Engineer: The target is a helix-turn-helix XRE-family like protein.

Target sequence: MNTRLKKLRLNLNLSQEAFGRKLGVGKTAISKLELGENKISEPMIKLICKEFNVSSAWLKEGVGDMFNDMDVNLLNKVDEILSGEDEFYKNILRTIVNLSDEDLLLFKRVVDELAGKK

Starting binder: STMARVRGMVALGRIQAQPALVLEILFPGFTFPIETLEELEEIAETGEYEEEELEELLDEMIDAFYTVLPKMWQVKRRYDLYRRFGRRRSQ

A model of the two together, with the target as the first chain:
């Protein structure tokens, strides 16, 4: 589990400090969890899975894909575009990837607020 | 307040409309509700609305954003992996 936690953080391209901030903990707490010095509690597992759309089965047992709600057809289309030569579709992807990860998380928070804050 | 929600939704919709419309080609069965955004823009300018109609417009925009944001996240993540590793493996 601790090695998969580090793999998740690196996949998200986040520092230990930035990752911890989204989970309400400091850099040192993330470091200890990743090294296996502290166990990852069930509440923390649920928070990680909720915050980052992570599969609990993958995080806990390494089964299946890292992320829930993976759109296989969408990701196959992305792979096809990136391996191909059609610049129109590649420009479409560049439009999306120019949004930073921080911006997408901020947009999610704003949408949650506008949805009536449950 | 209600008008604060409308103005916030319009601002978010303006930022997200172009990447979401471009993503329609990638999302089978998804259409970004540009007409709904245009109706909200008119409400923001006039201040005139019927409450049931406004809630439907806001709900439609919220549903659209919840559909689009996870897919944008997946596309970005797959692109980052491709940029780091996939090109070397395919060649």
């Amino acid at each position: 589990m601790n090695t998969r936690l580090k793999k998740l953080r690196l996949n998200l391209n986040l520092s230990q400090e930035a990752f911890g901030r989204k989970l309400g903990v400091g850099k040192t707490a993330i470091s200890k969890l990743e090294l296996g010095e502290n166990k990852i509690s069930e509440p923390m597992i649920k928070l990680i899975c909720k915050e980052f759309n992570v599969s609990s089965a993958w995080l806990k047992e390494g089964v299946g894909d890292m992320f829930n709600d993976m759109d296989v057809n969408l990701l196959n289309k992305v792979d096809e575009i990136l391996s191909g030569e059609d610049e129109f579709y590649k420009n479409i992807l560049r439009t999306i990837v120019n949004l930073s990860d921080e911006d997408l998380l901020l947009f999610k928070r704003v949408v949650d607020e506008l949805a009536g804050k449950k | 307040s209600t008008m604060a929600r409308v103005r916030g939704m319009v601002a978010l919709g303006r930022i997200q409309a172009q990447p979401a419309l471009v993503l329609e080609i990638l999302f089978p069965g998804f259409t970004f509700p540009i007409e709904t955004l245009e109706e909200l823009e008119e409400i923001a300018e006039t201040g005139e609305y019927e409450e049931e109609e406004l809630e439907e417009l806001l709900d439609e925009m919220i549903d659209a954003f919840y559909t689009v944001l996870p897919k944008m996240w997946q596309v970005k993540r797959r692109y980052d992996l491709y940029r780091r590793f996939g090109r070397r493996r395919s060649q």

Analyst: The structures and binding effects are all computed, not measured, and may be mistaken.

Engineer: Binder Tyr66 to Phe: keep or toss, binding-wise?

Analyst: Either; predicted binding is unaffected, so Tyr stays. In helix 3, the ring still rests against target Val111, but loses Ala115 and, lacking its hydroxyl, the hydrogen bond to Asp112. The binder also shifts, trading some helix 1 contacts for others.

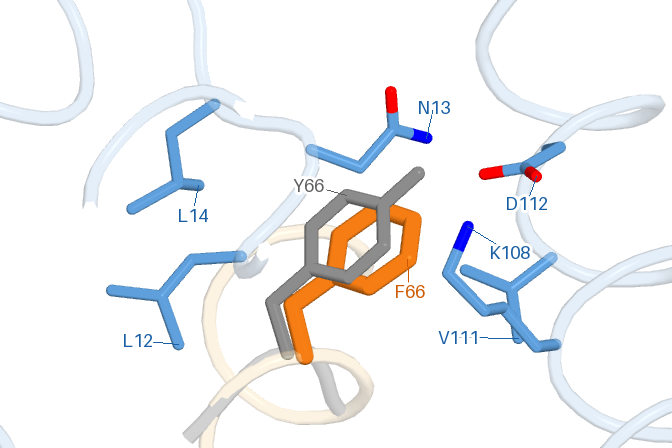
Tyr66 to Phe, with the old side chain gray, the new one orange, and target residues, including Val111 and Asp112, blue. Each close-up shows one of several predicted models, with close polar atoms joined by dashes; the description keeps to bonds found in a majority of the models.

Engineer: What does Lys76 to Leu do to binding?

Analyst: Nothing, as modelled. This helix 3 lysine hydrogen-bonds to the target backbone at Val97 and Leu99. Leucine cannot, though it still touches target Leu99 and Ser100 in a shifted pose. New helix 1 contacts may compensate.

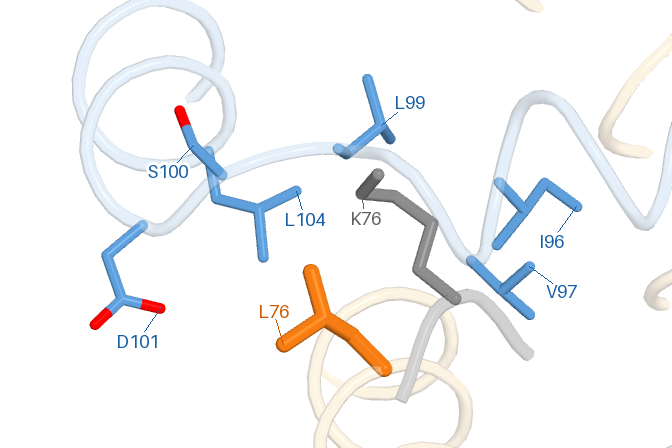
Lys76 to Leu, with target Val97, Leu99 and Ser100.

Engineer: Is Val22 to Phe with Leu26 to Ile an upgrade or a downgrade?

Analyst: Neither; a predicted sideways move. On helix 1, Phe22 keeps target Ile92 and adds Thr95 and Ile96, while Ile26 settles against target Ile81, Ile92 and Ile96, which leucine only grazed. The extra hydrophobic contact brings no clear gain.

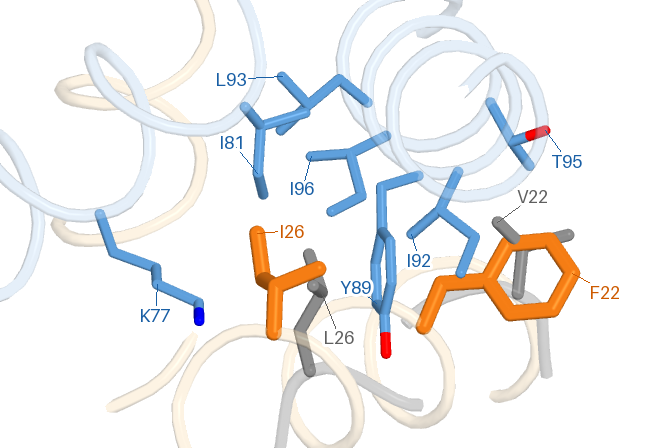
Val22 to Phe and Leu26 to Ile, with target Ile81, Ile92, Thr95 and Ile96.

Engineer: Keep or toss Tyr66 to Arg?

Analyst: Either; computed binding holds level, and the start remains the best design so far. Arginine turns the hydrogen bond with target Asp112 into a salt bridge and reaches Lys118, but leaves Val111 and Ala115. Charge pairing may just offset the lost packing.

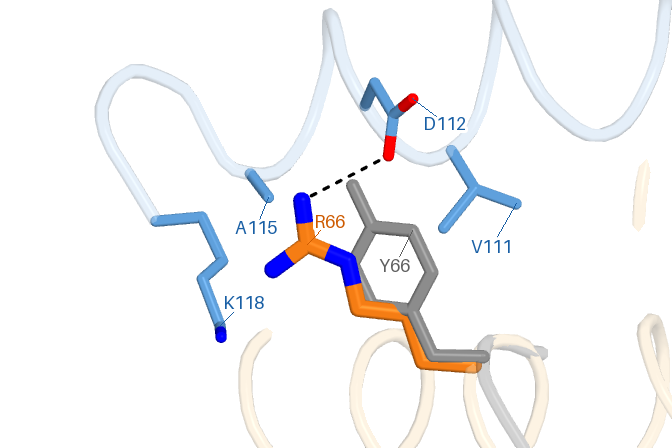
Tyr66 to Arg, with target Val111, Asp112, Ala115 and Lys118.

Engineer: A verdict on Arg78 to Pro with Tyr82 to Arg?

Analyst: Improvement, by prediction, and both helix 3 edits carry forward. Local contacts don't explain it. Pro78 keeps target Leu75 but loses Val78 and the Asp79 salt bridge; Arg82 gives up packing and a backbone hydrogen bond with target Leu82, and only brushes Leu75. The pose shifts, bringing binder Leu12, Leu21 and Val22 against target Leu114, Phe88 and Tyr89 respectively. That may be the benefit, but neither edit can be credited alone.

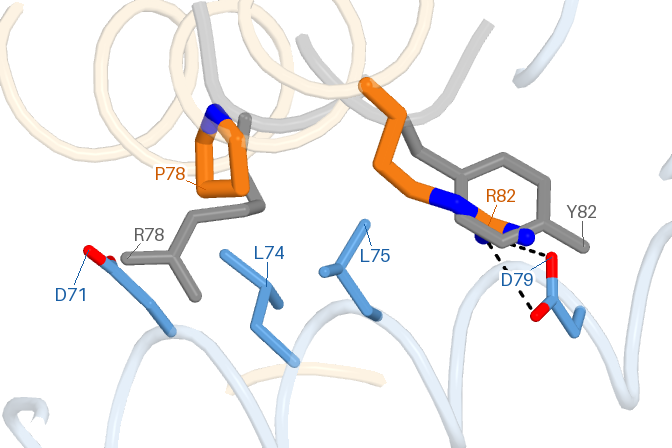
Arg78 to Pro and Tyr82 to Arg, with target Leu75 and Asp79.

Engineer: Pro70 to Tyr: upgrade or downgrade?

Analyst: A predicted upgrade, so it joins the best design so far. Neither residue touches the target consistently. Replacing proline may steady helix 3 by restoring a backbone hydrogen-bond donor. Nearby, binder Met72 gains target Ile96, though binder Tyr66 and Trp73 lose target Ala115 and Asp101.

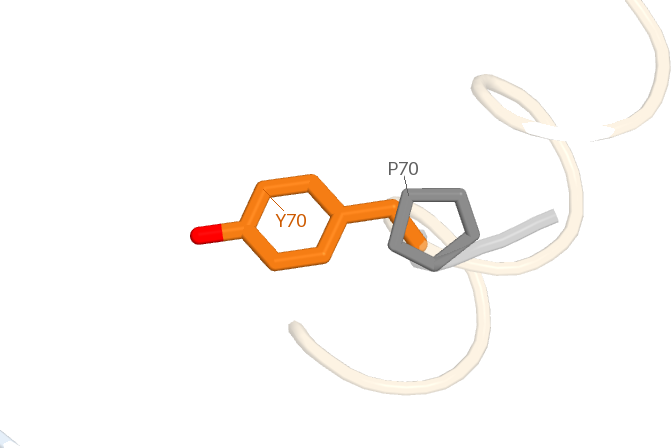
Pro70 to Tyr, with no target residue close enough to draw.

Engineer: Gly8 to Trp: keep or toss?

Analyst: Either; expected binding is unchanged, so Gly stays. Tryptophan on helix 1 leans on target Leu114, which glycine hardly reached, but covering that leucine further seems to add little.

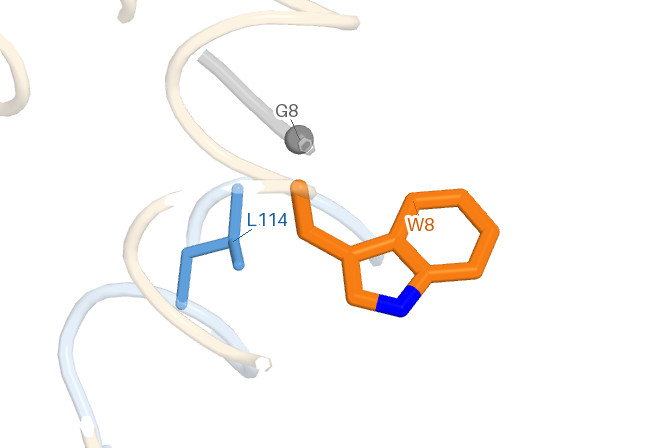
Gly8 to Trp, with target Leu114.

Engineer: Give me the effect of Pro19 to Ala with Phe85 to Tyr.

Analyst: None, as predicted, and neither is adopted. In helix 1, proline sat against target Ile96, whereas alanine only skims Ile92 and Ile96. In helix 3, Tyr85 grazes target Asn11, where phenylalanine had no stable partner.

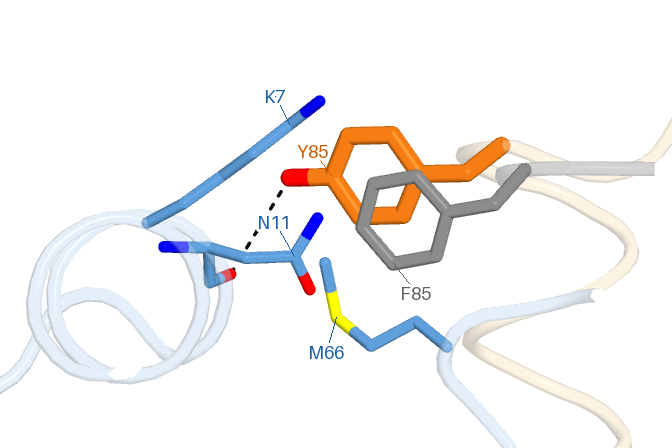
Phe85 to Tyr, with target Lys7, Asn11 and Met66.

Engineer: Is the variant with Leu26 to Trp and Tyr79 to Ser an upgrade or a downgrade?

Analyst: A large predicted downgrade. Binder Leu26 lay against target Leu74, Lys77 and Val78, and binder Tyr79 against target Val78 and Val97. The variant cannot be placed reliably, so its contacts are unknown. Tryptophan may crowd the site, serine may leave a hydrophobic gap, or both.

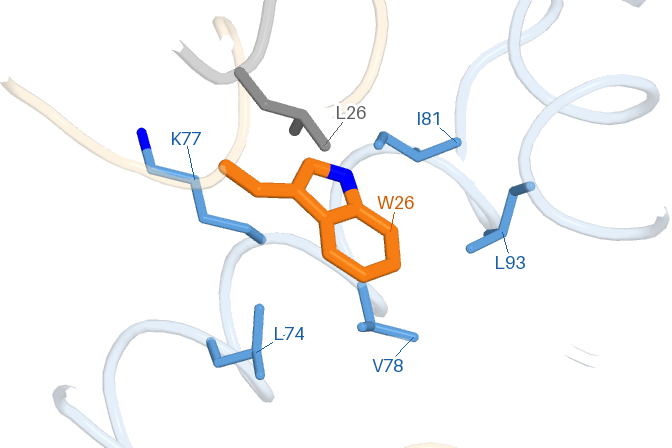
Leu26 to Trp, with target Leu74, Lys77, Val78 and Ile81.

Engineer: Keep or toss Pro78 to Gln?

Analyst: Keep; predicted binding improves. Proline touched only target Leu75. Glutamine retains that, adds Met70, Asp71 and Leu74, and hydrogen-bonds to the backbone of Asp69 and Asp71. Its amide appears well suited to this target loop, and losing proline may also help helix 3. This becomes the best design so far.

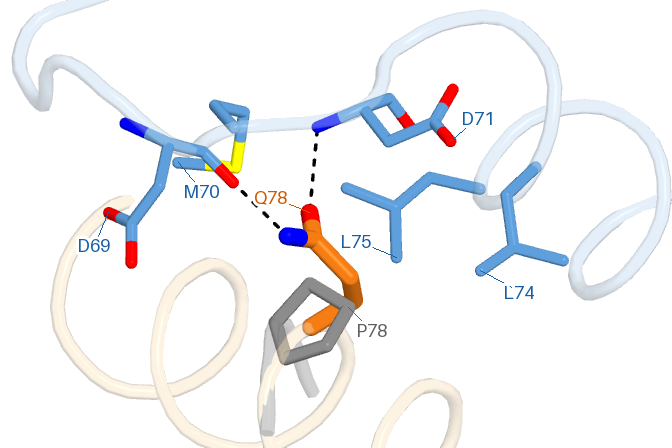
Pro78 to Gln, with target Asp69, Met70, Asp71, Leu74 and Leu75.

Engineer: A verdict on Gly8 to Phe with Gln78 to Arg?

Analyst: Decline, in computed binding. Phe8 gains packing against target Val110 and Leu114. Arg78 forms a salt bridge with target Asp71 and meets Phe67, but loses Met70, Leu75 and glutamine's backbone hydrogen bonds. Charge may be a poor substitute for those bonds, though the paired edits leave the cause uncertain.

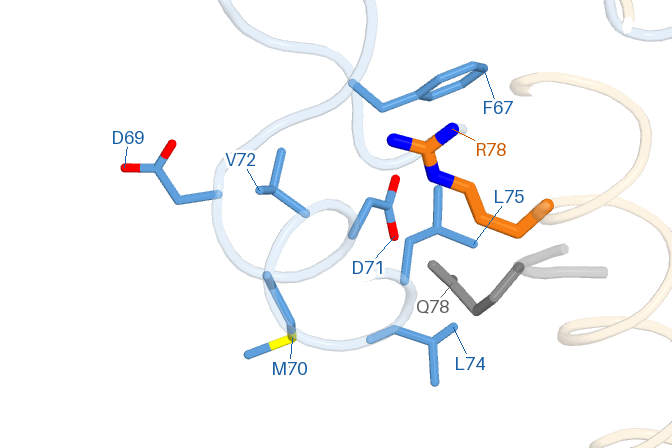
Gln78 to Arg, with target Phe67, Asp69, Asp71 and Leu74.

Engineer: Ile25 to Leu with Phe85 to Tyr: upgrade or downgrade?

Analyst: Neither; the modelled move is sideways. Both isomers at position 25, on helix 1, meet target Tyr89. Tyr85 loses only phenylalanine's faint contact with target Asn11 and Phe67.

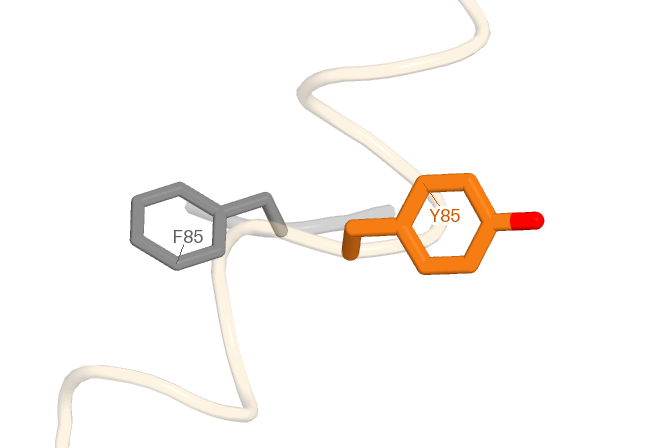
Phe85 to Tyr, with no target residue near enough to show.

Engineer: Arg82 to Tyr with Phe85 to His: keep or toss?

Analyst: Either; predicted binding is about the same, so neither carries forward. Tyr82 keeps target Leu75 but loses Met70 and the Asp79 salt bridge that arginine makes in the best design so far. His85 picks up target Phe52.

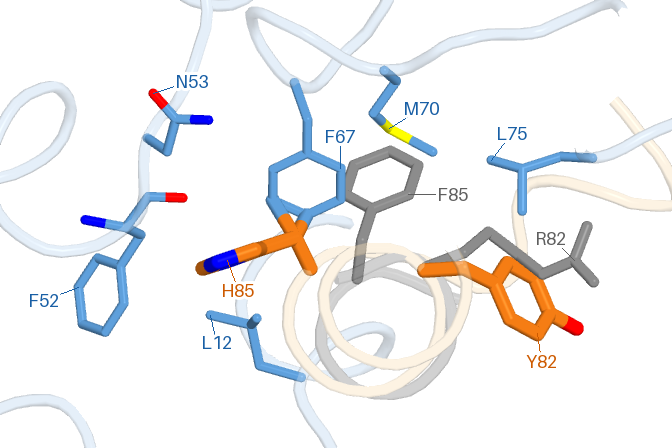
Arg82 to Tyr and Phe85 to His, with target Phe52, Met70 and Leu75.

Engineer: And the effect of Phe85 to His alone?

Analyst: None, as computed. A glancing contact with target Met70 replaces equally slight ones with Asn11 and Phe67. Since His85 fares alike beside Arg82 or Tyr82, the Arg82 salt bridge looks dispensable.

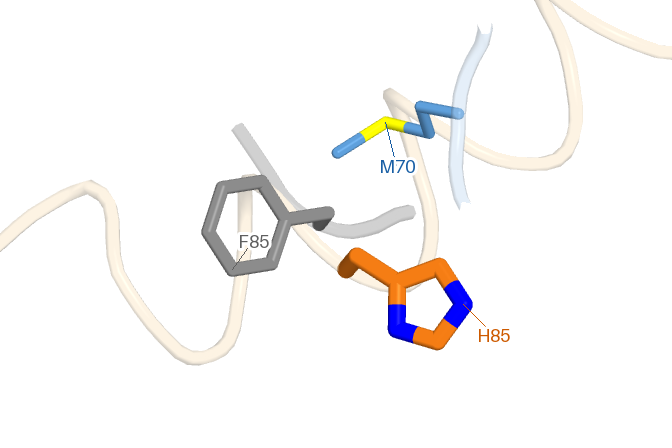
Phe85 to His, with target Met70.

Engineer: Is Val75 to Ile an upgrade or a downgrade?

Analyst: A downgrade in predicted binding. Valine on helix 3 spans target Leu74 and Ile96; isoleucine keeps only Ile96. Binder Val22 also loses target Leu93 and Ile96, suggesting that one extra carbon disturbs a closely fitted hydrophobic cluster.

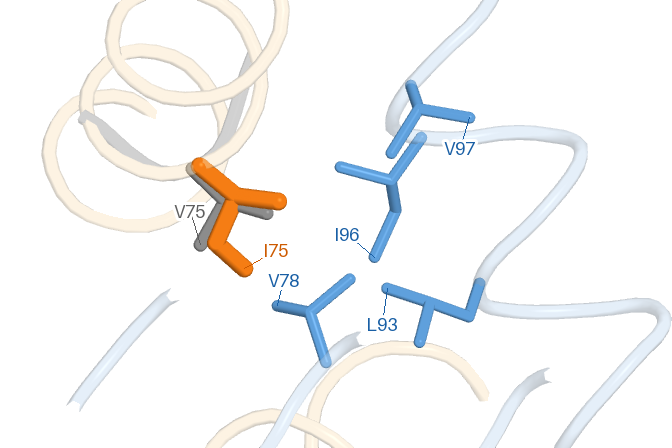
Val75 to Ile, with target Val78, Leu93, Ile96 and Val97.

Engineer: Keep or toss Arg84 to Glu?

Analyst: Either; modelled binding is unaffected, and Arg stays. Neither side chain at this late helix 3 position holds a target contact in the current pose, which probably explains why reversing the charge is tolerated.

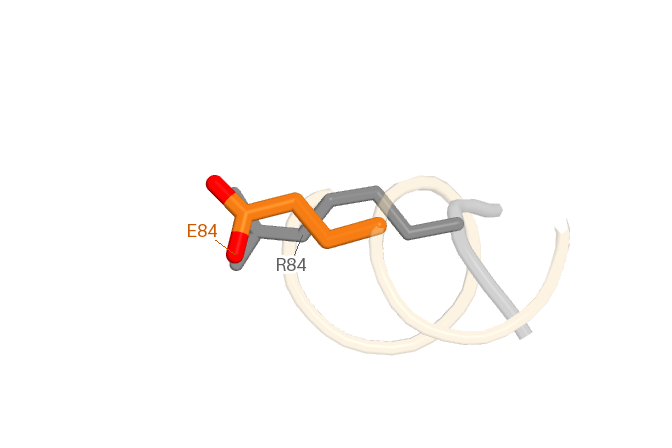
Arg84 to Glu, with no target residue within drawing range.

Engineer: Sum up the consequence of Phe65 to Tyr with Phe85 to Arg.

Analyst: None, by prediction, so the best design so far stands. Either ring at position 65, in helix 3, lies against target Val111. Arg85 gains packing with target Met70, without evident benefit.

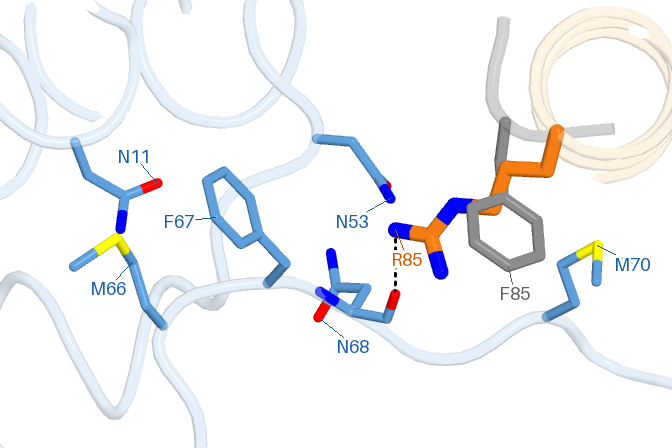
Phe85 to Arg, with target Asn11, Phe67 and Met70.

Engineer: Binder Leu12 to Ser with Gln78 to Lys: upgrade or downgrade?

Analyst: A large downgrade in expected binding. Small, polar serine loses leucine's hold from helix 1 on target Phe107 and Leu114. Lys78 pairs with the charge of target Asp71 but gives up the backbone hydrogen bonds and the packing against Met70, Leu74 and Leu75. Either edit, or both, could be responsible.

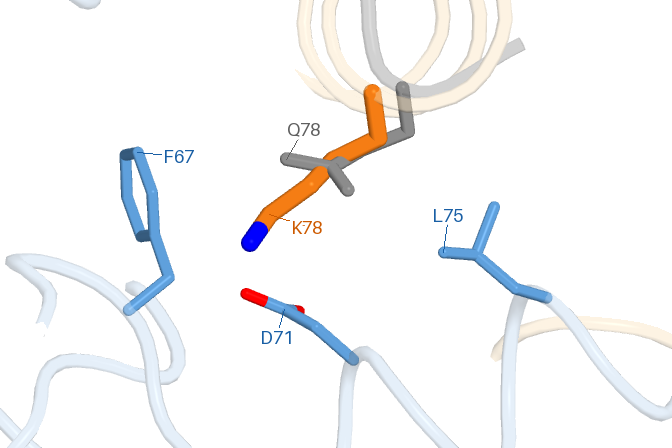
Gln78 to Lys, with target Phe67, Asp71 and Leu75.

Engineer: Which design is best overall?

Analyst: The one that differs from the start by Pro70 to Tyr, Arg78 to Gln and Tyr82 to Arg. It is predicted to bind far better, with a confidently modelled interface.

Final sequence: STMARVRGMVALGRIQAQPALVLEILFPGFTFPIETLEELEEIAETGEYEEEELEELLDEMIDAFYTVLYKMWQVKRQYDLRRRFGRRRSQ

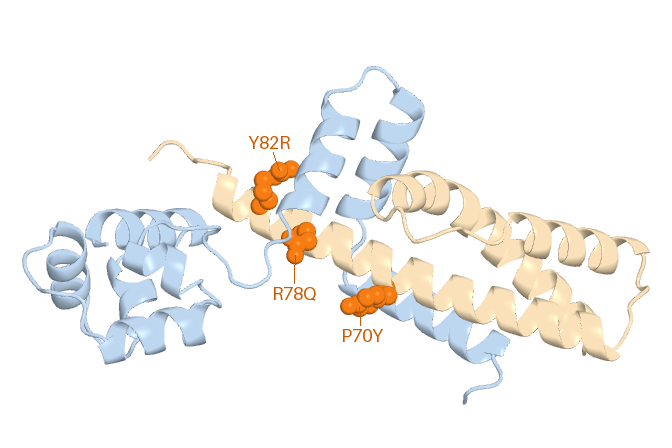
The whole final complex, with the target pale blue, the binder pale orange and side chains that differ from the start as orange spheres.

Engineer: What does this target want from a binder?

Analyst: The predictions favor a fitted hydrophobic face across two helices. On helix 1, Leu12 covers target Phe107 and Leu114, Val22 meets target Ile92 and Ile96, and Leu26 meets target Leu74 and Val78. On helix 3, aromatic residues at 65 and 66 join Leu69 around target Val111, Met72 and Trp73 cover target Leu104, and Tyr79 meets target Val97. Binder position 75 does better with compact valine than isoleucine.

They also favor glutamine at binder 78, hydrogen-bonding to the target's loop backbone, and tyrosine over proline at 70, perhaps for helix stability. Positions 84 and 85 tolerate the changes tried.

They argue against enlarging binder Val75 and, less certainly because those edits came in pairs, against tryptophan at 26, serine at 12 or 79, and a positive charge at 78. An added salt bridge or a bigger hydrophobic side chain is no assurance of better predicted binding.